# Refining a minibinder against a DUF4142 protein

The target, a DUF4142 domain-containing protein from Alphaproteobacteria: MMTDQDHKHTGLRQTADKLQDTLGGMHGRVKAKTLGSHSGEAFAKNAAIGDIYEITAARMALRRSRSDSVREAARKMIDDHTTATHQLRSAYRMSETAGLPELPTEVDMRRRKMLEHLEAAPDEKFDDTYLDQQVLAHKETVDLMTGYASSGDNWQLRSVAESTAPVVQRHLAMMEKLHATL

The starting binder, 64 residues long: RRYTRREQDEAGRLMARYYRFLNRMSVTSDRIWDLFDRILDYIDAGGDVDRIRRLFEDFERYAR

Predicted structure:
Amino acid sequence: MMTDQDHKHTGLRQTADKLQDTLGGMHGRVKAKTLGSHSGEAFAKNAAIGDIYEITAARMALRRSRSDSVREAARKMIDDHTTATHQLRSAYRMSETAGLPELPTEVDMRRRKMLEHLEAAPDEKFDDTYLDQQVLAHKETVDLMTGYASSGDNWQLRSVAESTAPVVQRHLAMMEKLHATL
Amino acid sequence: RRYTRREQDEAGRLMARYYRFLNRMSVTSDRIWDLFDRILDYIDAGGDVDRIRRLFEDFERYAR
């Protein structure tokens, strides 16, 4: 059994992690609404990283969560973000993306920290931490997809953003609802 | 061959429509993805947009 001091240190760590993830998500939304809404390179990079984060986090949720509803949501995240990755890769091989850098195959530092924070969450806090991150991440991804669909510079990548936007909007609504019932 | 803006808009709408179809189907089949990518190759080559529409319609019937 953890001592009172151990509970206090764990609680402070969880609070600091949540603040870092929240601030990171706020900055990510600013970038999604600016560079990510106009540059195909920025859009594709952030979309690819977002999919990797979502699949990785969802696999962790399948291992750690005892909630049927959270596990069901996690399976849907794996399925939908795997499809989204395929769509992005299909578009990224077309001629209008010639000269752009290869898509990332790993998350960036910010998402790596989010995954570390999720892994570190105590079992009793895991679902709340996961769903909190899902809301943050999906708000960012909705801004990215809707922004690039509207203002993006690459017509083939805009088609990906247009098709993905309603998917991630439904994900956000689902995760907000699920989070509110825990 | 490069598309005009009108051709880009129409091909782009078709691409988005069938990306949404693939989302609804939760497609994992390499064969279905390969066929879809062949239609994208035809778009990339500047293929006739009316023919592209028919190819996507055939693809949808096959993939269902």

The site is largely helical. One stretch of the target presents T83, H86, Q87, S90 and R93, followed by a loop carrying M94, S95 and E96. Another runs from W155 to V167. The binder's first helix lies mainly along the latter stretch, and its second helix along the former. Below, residues numbered 80 and above belong to the target, and lower numbers to the binder.

All structures here are predicted, and each verdict on binding is computed from them rather than measured. Every trial modifies the best design so far, called the incumbent.

## Trial 1: Q8V and Y19S

In the first helix, Q8 rests against target W155. Y19 reaches both stretches, touching Q87, S159, V160 and S163 and forming a backbone hydrogen bond with Q87. The Q8V and Y19S variant is thought to be far less able to bind, so the starting design stays.

No reliable bound arrangement emerges. Trading a large ring for serine plausibly hollows out the interface, though this trial cannot separate the two substitutions.

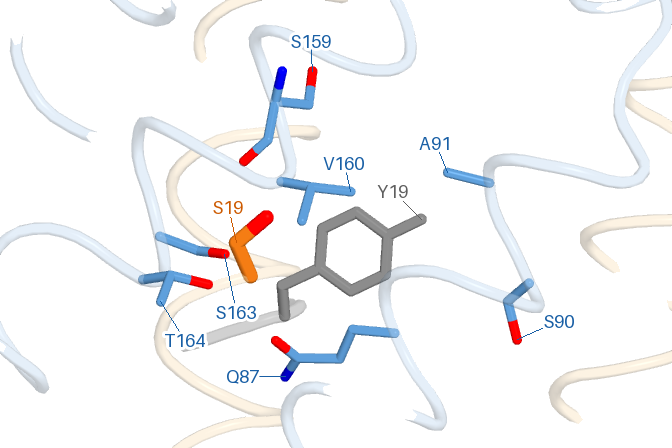
Y19S, laid onto the earlier design's pose near target Q87, S159, V160 and S163, with the old side chain gray, the new one orange and target residues blue. Only one of the repeated predictions is pictured each time, with dashes for its possible hydrogen bonds; the text goes by what most predictions agree on, which may be fewer bonds.

## Trial 2: R13A

R13 sits in the first helix without lasting target contact. As a result of R13A, predicted affinity is gained, and the variant becomes the incumbent.

Alanine makes no steady contact either, so the interface offers no explanation. Its general preference for helices may contribute.

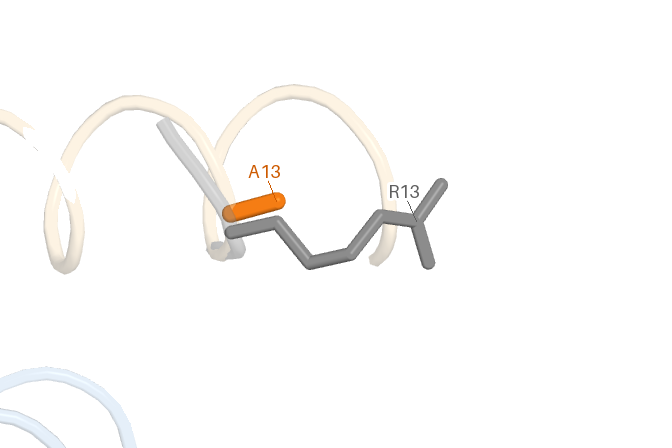
R13A, with no target residue close enough to draw.

## Trial 3: A16G

A16, in the first helix, lies against target S159. One would expect A16G to bind more weakly than the incumbent, and it is dropped.

Glycine makes backbone hydrogen bonds with S159 and S163. These apparently fail to repay the loss of a methyl group and the added flexibility in the helix.

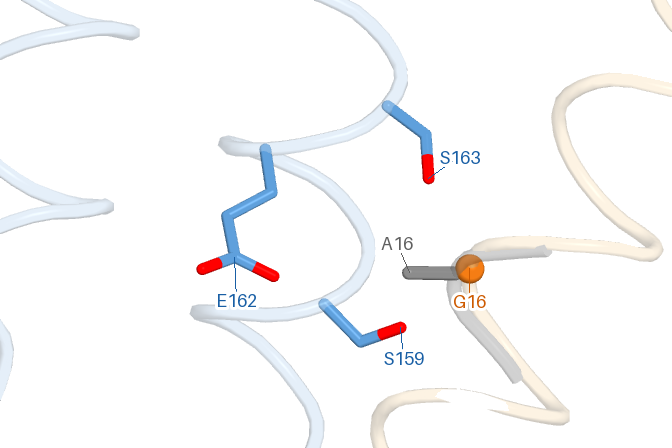
A16G beside target S159, E162 and S163.

## Trial 4: M15W

M15, in the first helix, nestles among target M94, W155, Q156 and S159. The modelled interaction of M15W loses a great deal of strength against the incumbent, which remains.

The variant finds no convincing placement on the target. A rigid double ring probably cannot fit the space that flexible methionine fills.

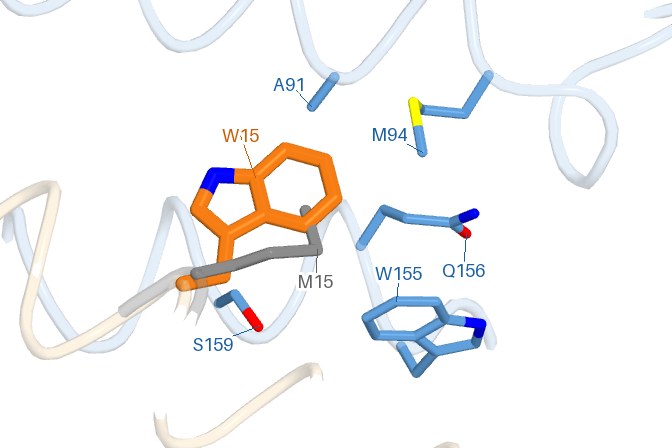
M15W among target M94, W155, Q156 and S159.

## Trial 5: Y19I

This time Y19, which spans target Q87, S159, V160 and S163, changes alone. With Y19I, the predicted complex seems far more loosely bound, and tyrosine stays.

Isoleucine still touches Q87, V160 and S163, but loses S159 and the hydrogen bond with Q87. New contacts from A16 to S163 and F36 to S90 do not compensate. Together with Y19S, this suggests that the position needs tyrosine's reach and shape.

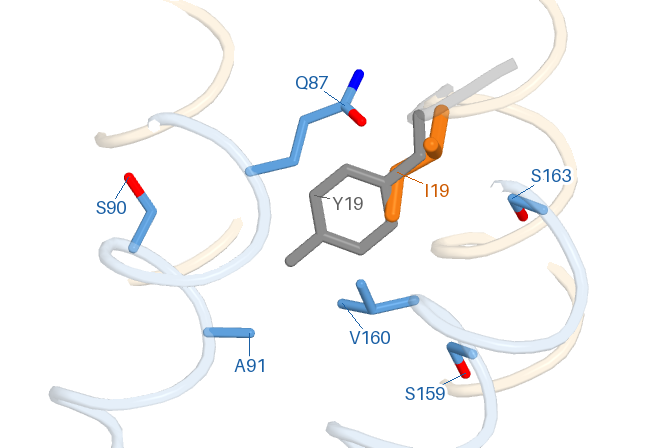
Y19I near target Q87, S159, V160 and S163.

## Trial 6: N23D

N23, late in the first helix, hydrogen-bonds to target Q87 and the backbone of S163, and touches V167. The N23D variant is thought to be less able to bind and is set aside.

Aspartate loses those contacts, resting on T83 and close to negatively charged D80. Charge repulsion and the missing amide hydrogen-bond donor are likely costs.

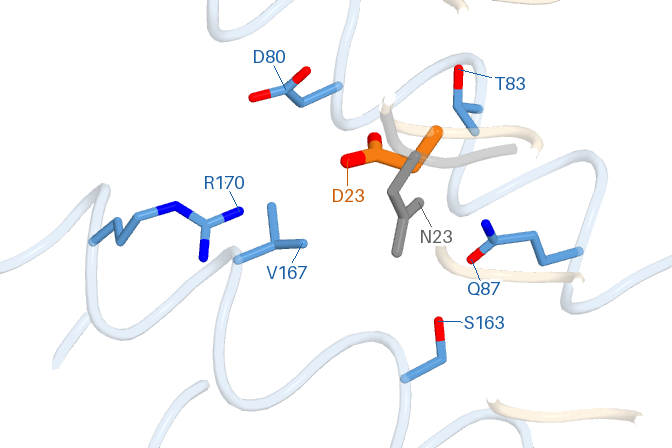
N23D near target D80, T83, Q87, S163 and V167.

## Trial 7: A13R and V27S

Neither A13 nor the loop residue V27 holds a steady target contact. After A13R and V27S, predicted affinity is essentially neither gained nor lost, and the incumbent stands.

The new side chains also stay clear of the target. Since arginine returns without an evident penalty, either V27S offsets it or alanine's advantage is less firm than trial 2 suggests.

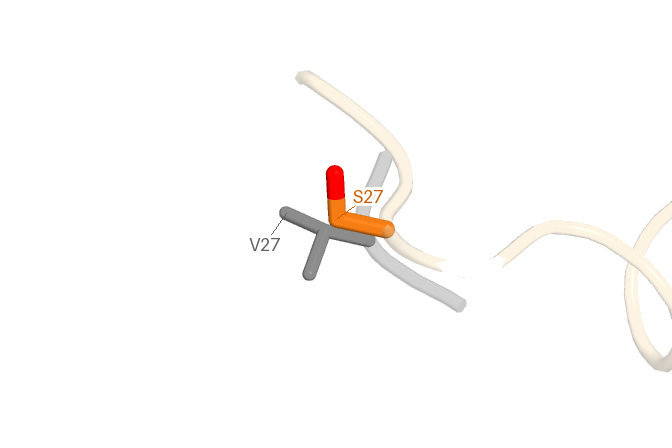
V27S, with no target residue near enough to show.

## Trial 8: D37E

D37, in the second helix, hydrogen-bonds to target S90 and leans on R93, forming a salt bridge with it. One would expect D37E to bind more tightly, and it becomes the incumbent.

Glutamate lies against both residues and makes a backbone hydrogen bond with R93, while Y19 gains a hydrogen bond to S90. The longer side chain may fit better while preserving the negative charge. The salt bridge is absent here, though it appears in other models with E37.

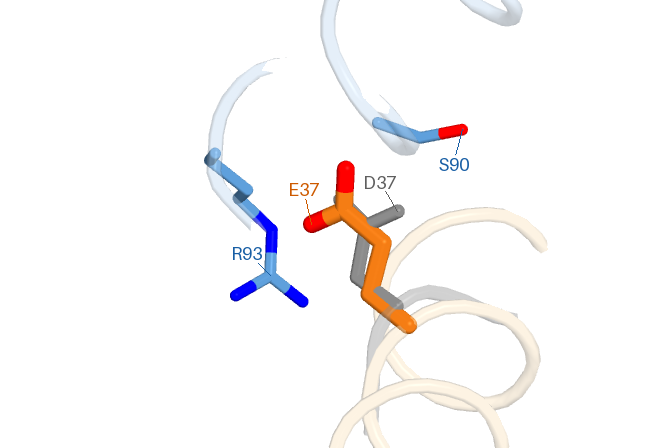
D37E beside target S90 and R93.

## Trial 9: Q8D

Q8 rests on the ring of target W155. The computed interaction of Q8D is far weaker than the incumbent's, so glutamine stays.

Aspartate still touches W155, but W33 loses its hydrogen bond to target H86. A short, charged side chain may suit the aromatic surface poorly, although the contacts hardly explain so large a drop.

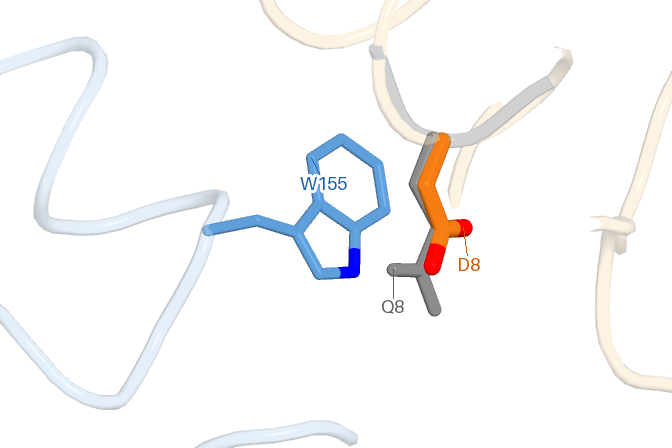
Q8D against target W155.

## Trial 10: S26P and I52V

S26 lies in the loop after the first helix and I52 in the third helix, neither in steady contact with the target. With S26P and I52V, the modelled complex seems more tightly bound, and both carry forward.

Neither replacement engages the target, but Y19 now packs against S163. Proline could stiffen the loop, although the gain cannot be assigned to either substitution.

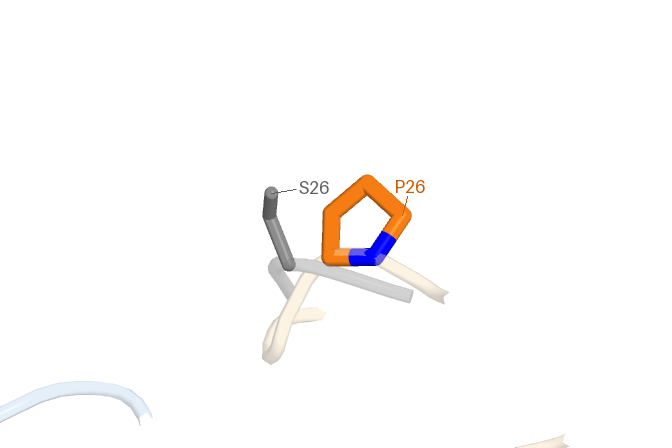
S26P, with no target residue within drawing distance.

## Trial 11: N23D and D44Q

N23 contacts target Q87, S163 and V167. D44, in the second helix, touches M94 and S95 and hydrogen-bonds to S95's side chain and backbone. The N23D and D44Q variant is thought to be much less able to bind and is discarded.

No dependable pose is found. N23D alone carried a smaller penalty on an earlier incumbent, so disturbing the S95 bonds may add to the damage.

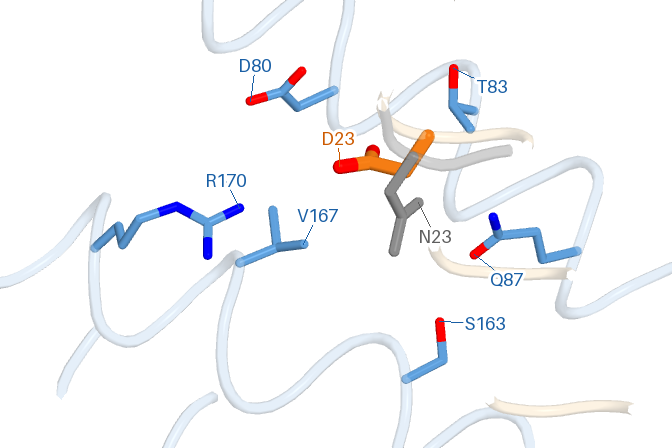
N23D with target D80, T83, Q87, S163 and V167.

## Trial 12: M15N and E37V

M15 fills the space beside target M94, W155, Q156 and S159, while E37 engages S90 and R93, here with a salt bridge. As a result of M15N and E37V, much predicted affinity is lost, and the incumbent holds.

Asparagine only grazes W155 and S159, and valine scarcely reaches R93. W33 picks up S90 but loses its bond to H86. Both shorter side chains give up contacts, so either could be responsible.

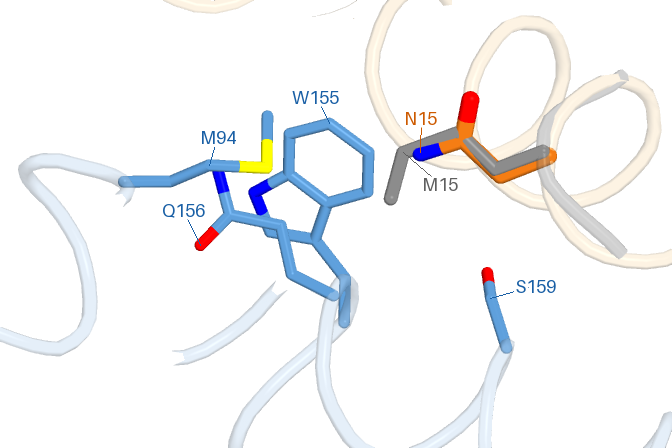
M15N near target M94, W155, Q156 and S159.

## Trial 13: A11V and T28V

A11, in the first helix, touches target W155, whereas the loop residue T28 has no steady partner. One would expect the A11V and T28V variant to bind more tightly, and it takes over as incumbent.

V11 keeps the W155 contact and V28 remains clear of the target. Valine may cover the ring better, but neither substitution is tested alone. The gain comes despite three lost contacts: M15 with M94, Y19 with S163, and E37's salt bridge with R93.

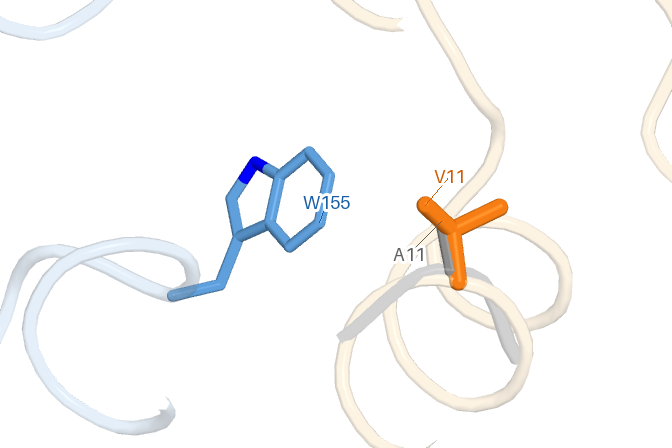
A11V against target W155.

## Trial 14: L22R

L22, in the first helix, just brushes target Q87. The predicted interaction of L22R loses considerable strength, and leucine stays.

Arginine skims T83, H86 and Q87. Some contacts form elsewhere, but W33 loses its H86 bond and Q87 packing, and Y19 its S90 bond. The long, charged side chain probably disturbs its neighbours.

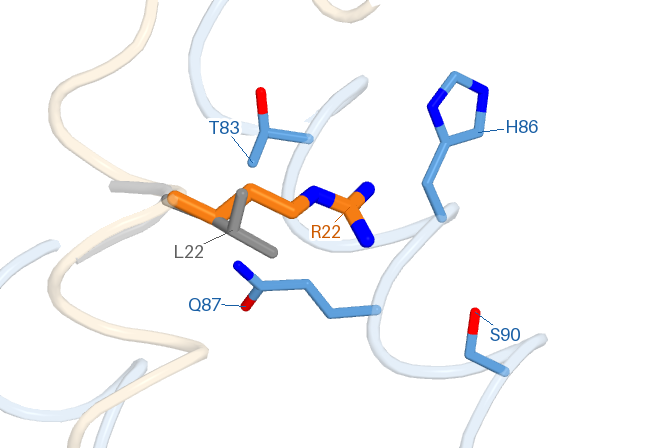
L22R near target T83, H86, Q87 and S90.

## Trial 15: Q8M and D41E

Q8 contacts target W155, and D41, in the second helix, forms a salt bridge with R93. With Q8M and D41E, the computed complex seems more loosely bound, so neither is kept.

Methionine still touches W155, but E41 has no steady contact. E37 takes up an R93 salt bridge while giving up its S90 packing and backbone bond to R93. This rearrangement may be the cost, though Q8M could contribute.

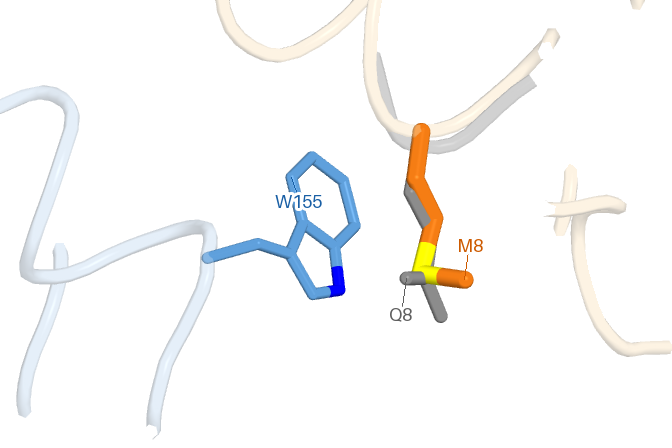
Q8M against target W155.

## Trial 16: L40I

L40, in the second helix, sits against target S90 and M94. The L40I variant is thought to be less able to bind and is not retained.

Isoleucine keeps only M94. The hydrogen bond to S90 passes from Y19 to E37, which loses its backbone bond to R93. Branching nearer the backbone apparently alters the fit.

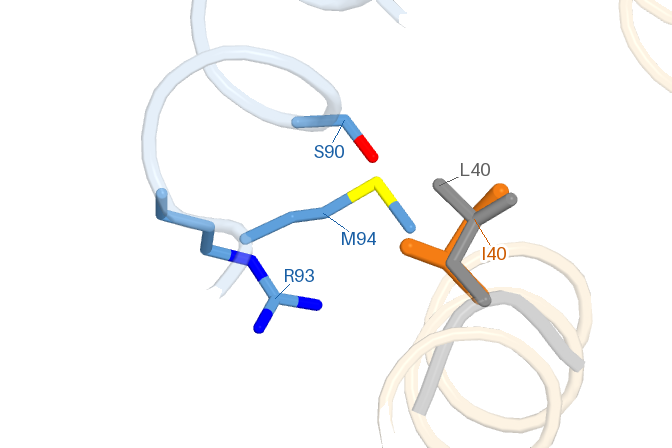
L40I beside target S90, R93 and M94.

## Trial 17: L40F

The same leucine, touching target S90 and M94, now becomes aromatic. As a result of L40F, predicted affinity is lost, and the incumbent remains.

Phenylalanine keeps both contacts, yet S90's hydrogen bond again shifts from Y19 to E37. Both replacements are hydrophobic, so leucine's particular shape seems to matter.

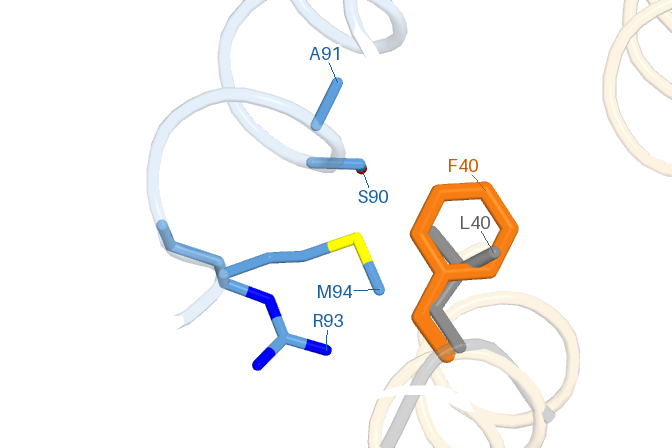
L40F near target S90, A91, R93 and M94.

## What this target wants from a binder

The best design, from trial 13: RRYTRREQDEVGALMARYYRFLNRMPVVSDRIWDLFERILDYIDAGGDVDRVRRLFEDFERYAR

It carries A11V, R13A, S26P, T28V, D37E and I52V. Its interface is modelled with confidence, and it is predicted to bind far better than the starting design.

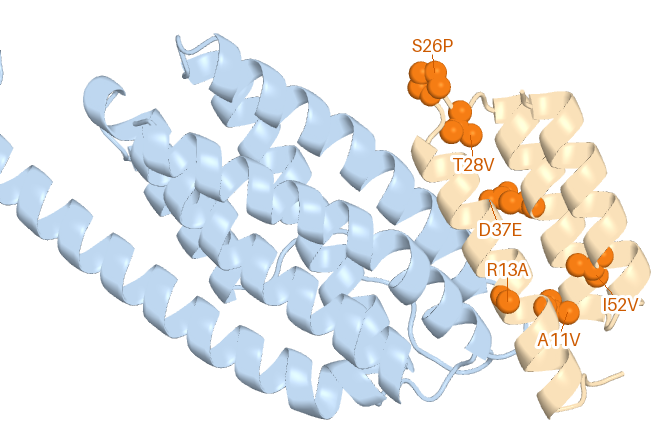
The final complex, with the target pale blue, the binder pale orange and side chains that differ from the start as orange spheres.

Along the first helix, the predictions favor uncharged side chains around target W155: glutamine at 8, valine or alanine at 11 and flexible methionine at 15. They favor alanine at 16 against S159, tyrosine at 19 spanning Q87, S90 and V160, and a neutral amide at 23 bonding to Q87 and S163.

Along the second helix, they favor glutamate at 37 and aspartate at 41 facing R93, leucine at 40 against S90 and M94, and aspartate at 44 bonding to S95. The support for 41 and 44 comes from paired substitutions. W33 is never varied, but its bond to H86 disappears in several much weaker predictions, so it looks worth protecting.

Changes away from the interface can improve predicted binding, though for unclear reasons. Within it, the predictions argue against negative charge at 8 or 23, extra bulk at 15, glycine at 16, a smaller residue at 19, arginine at 22 and reshaping the leucine at 40.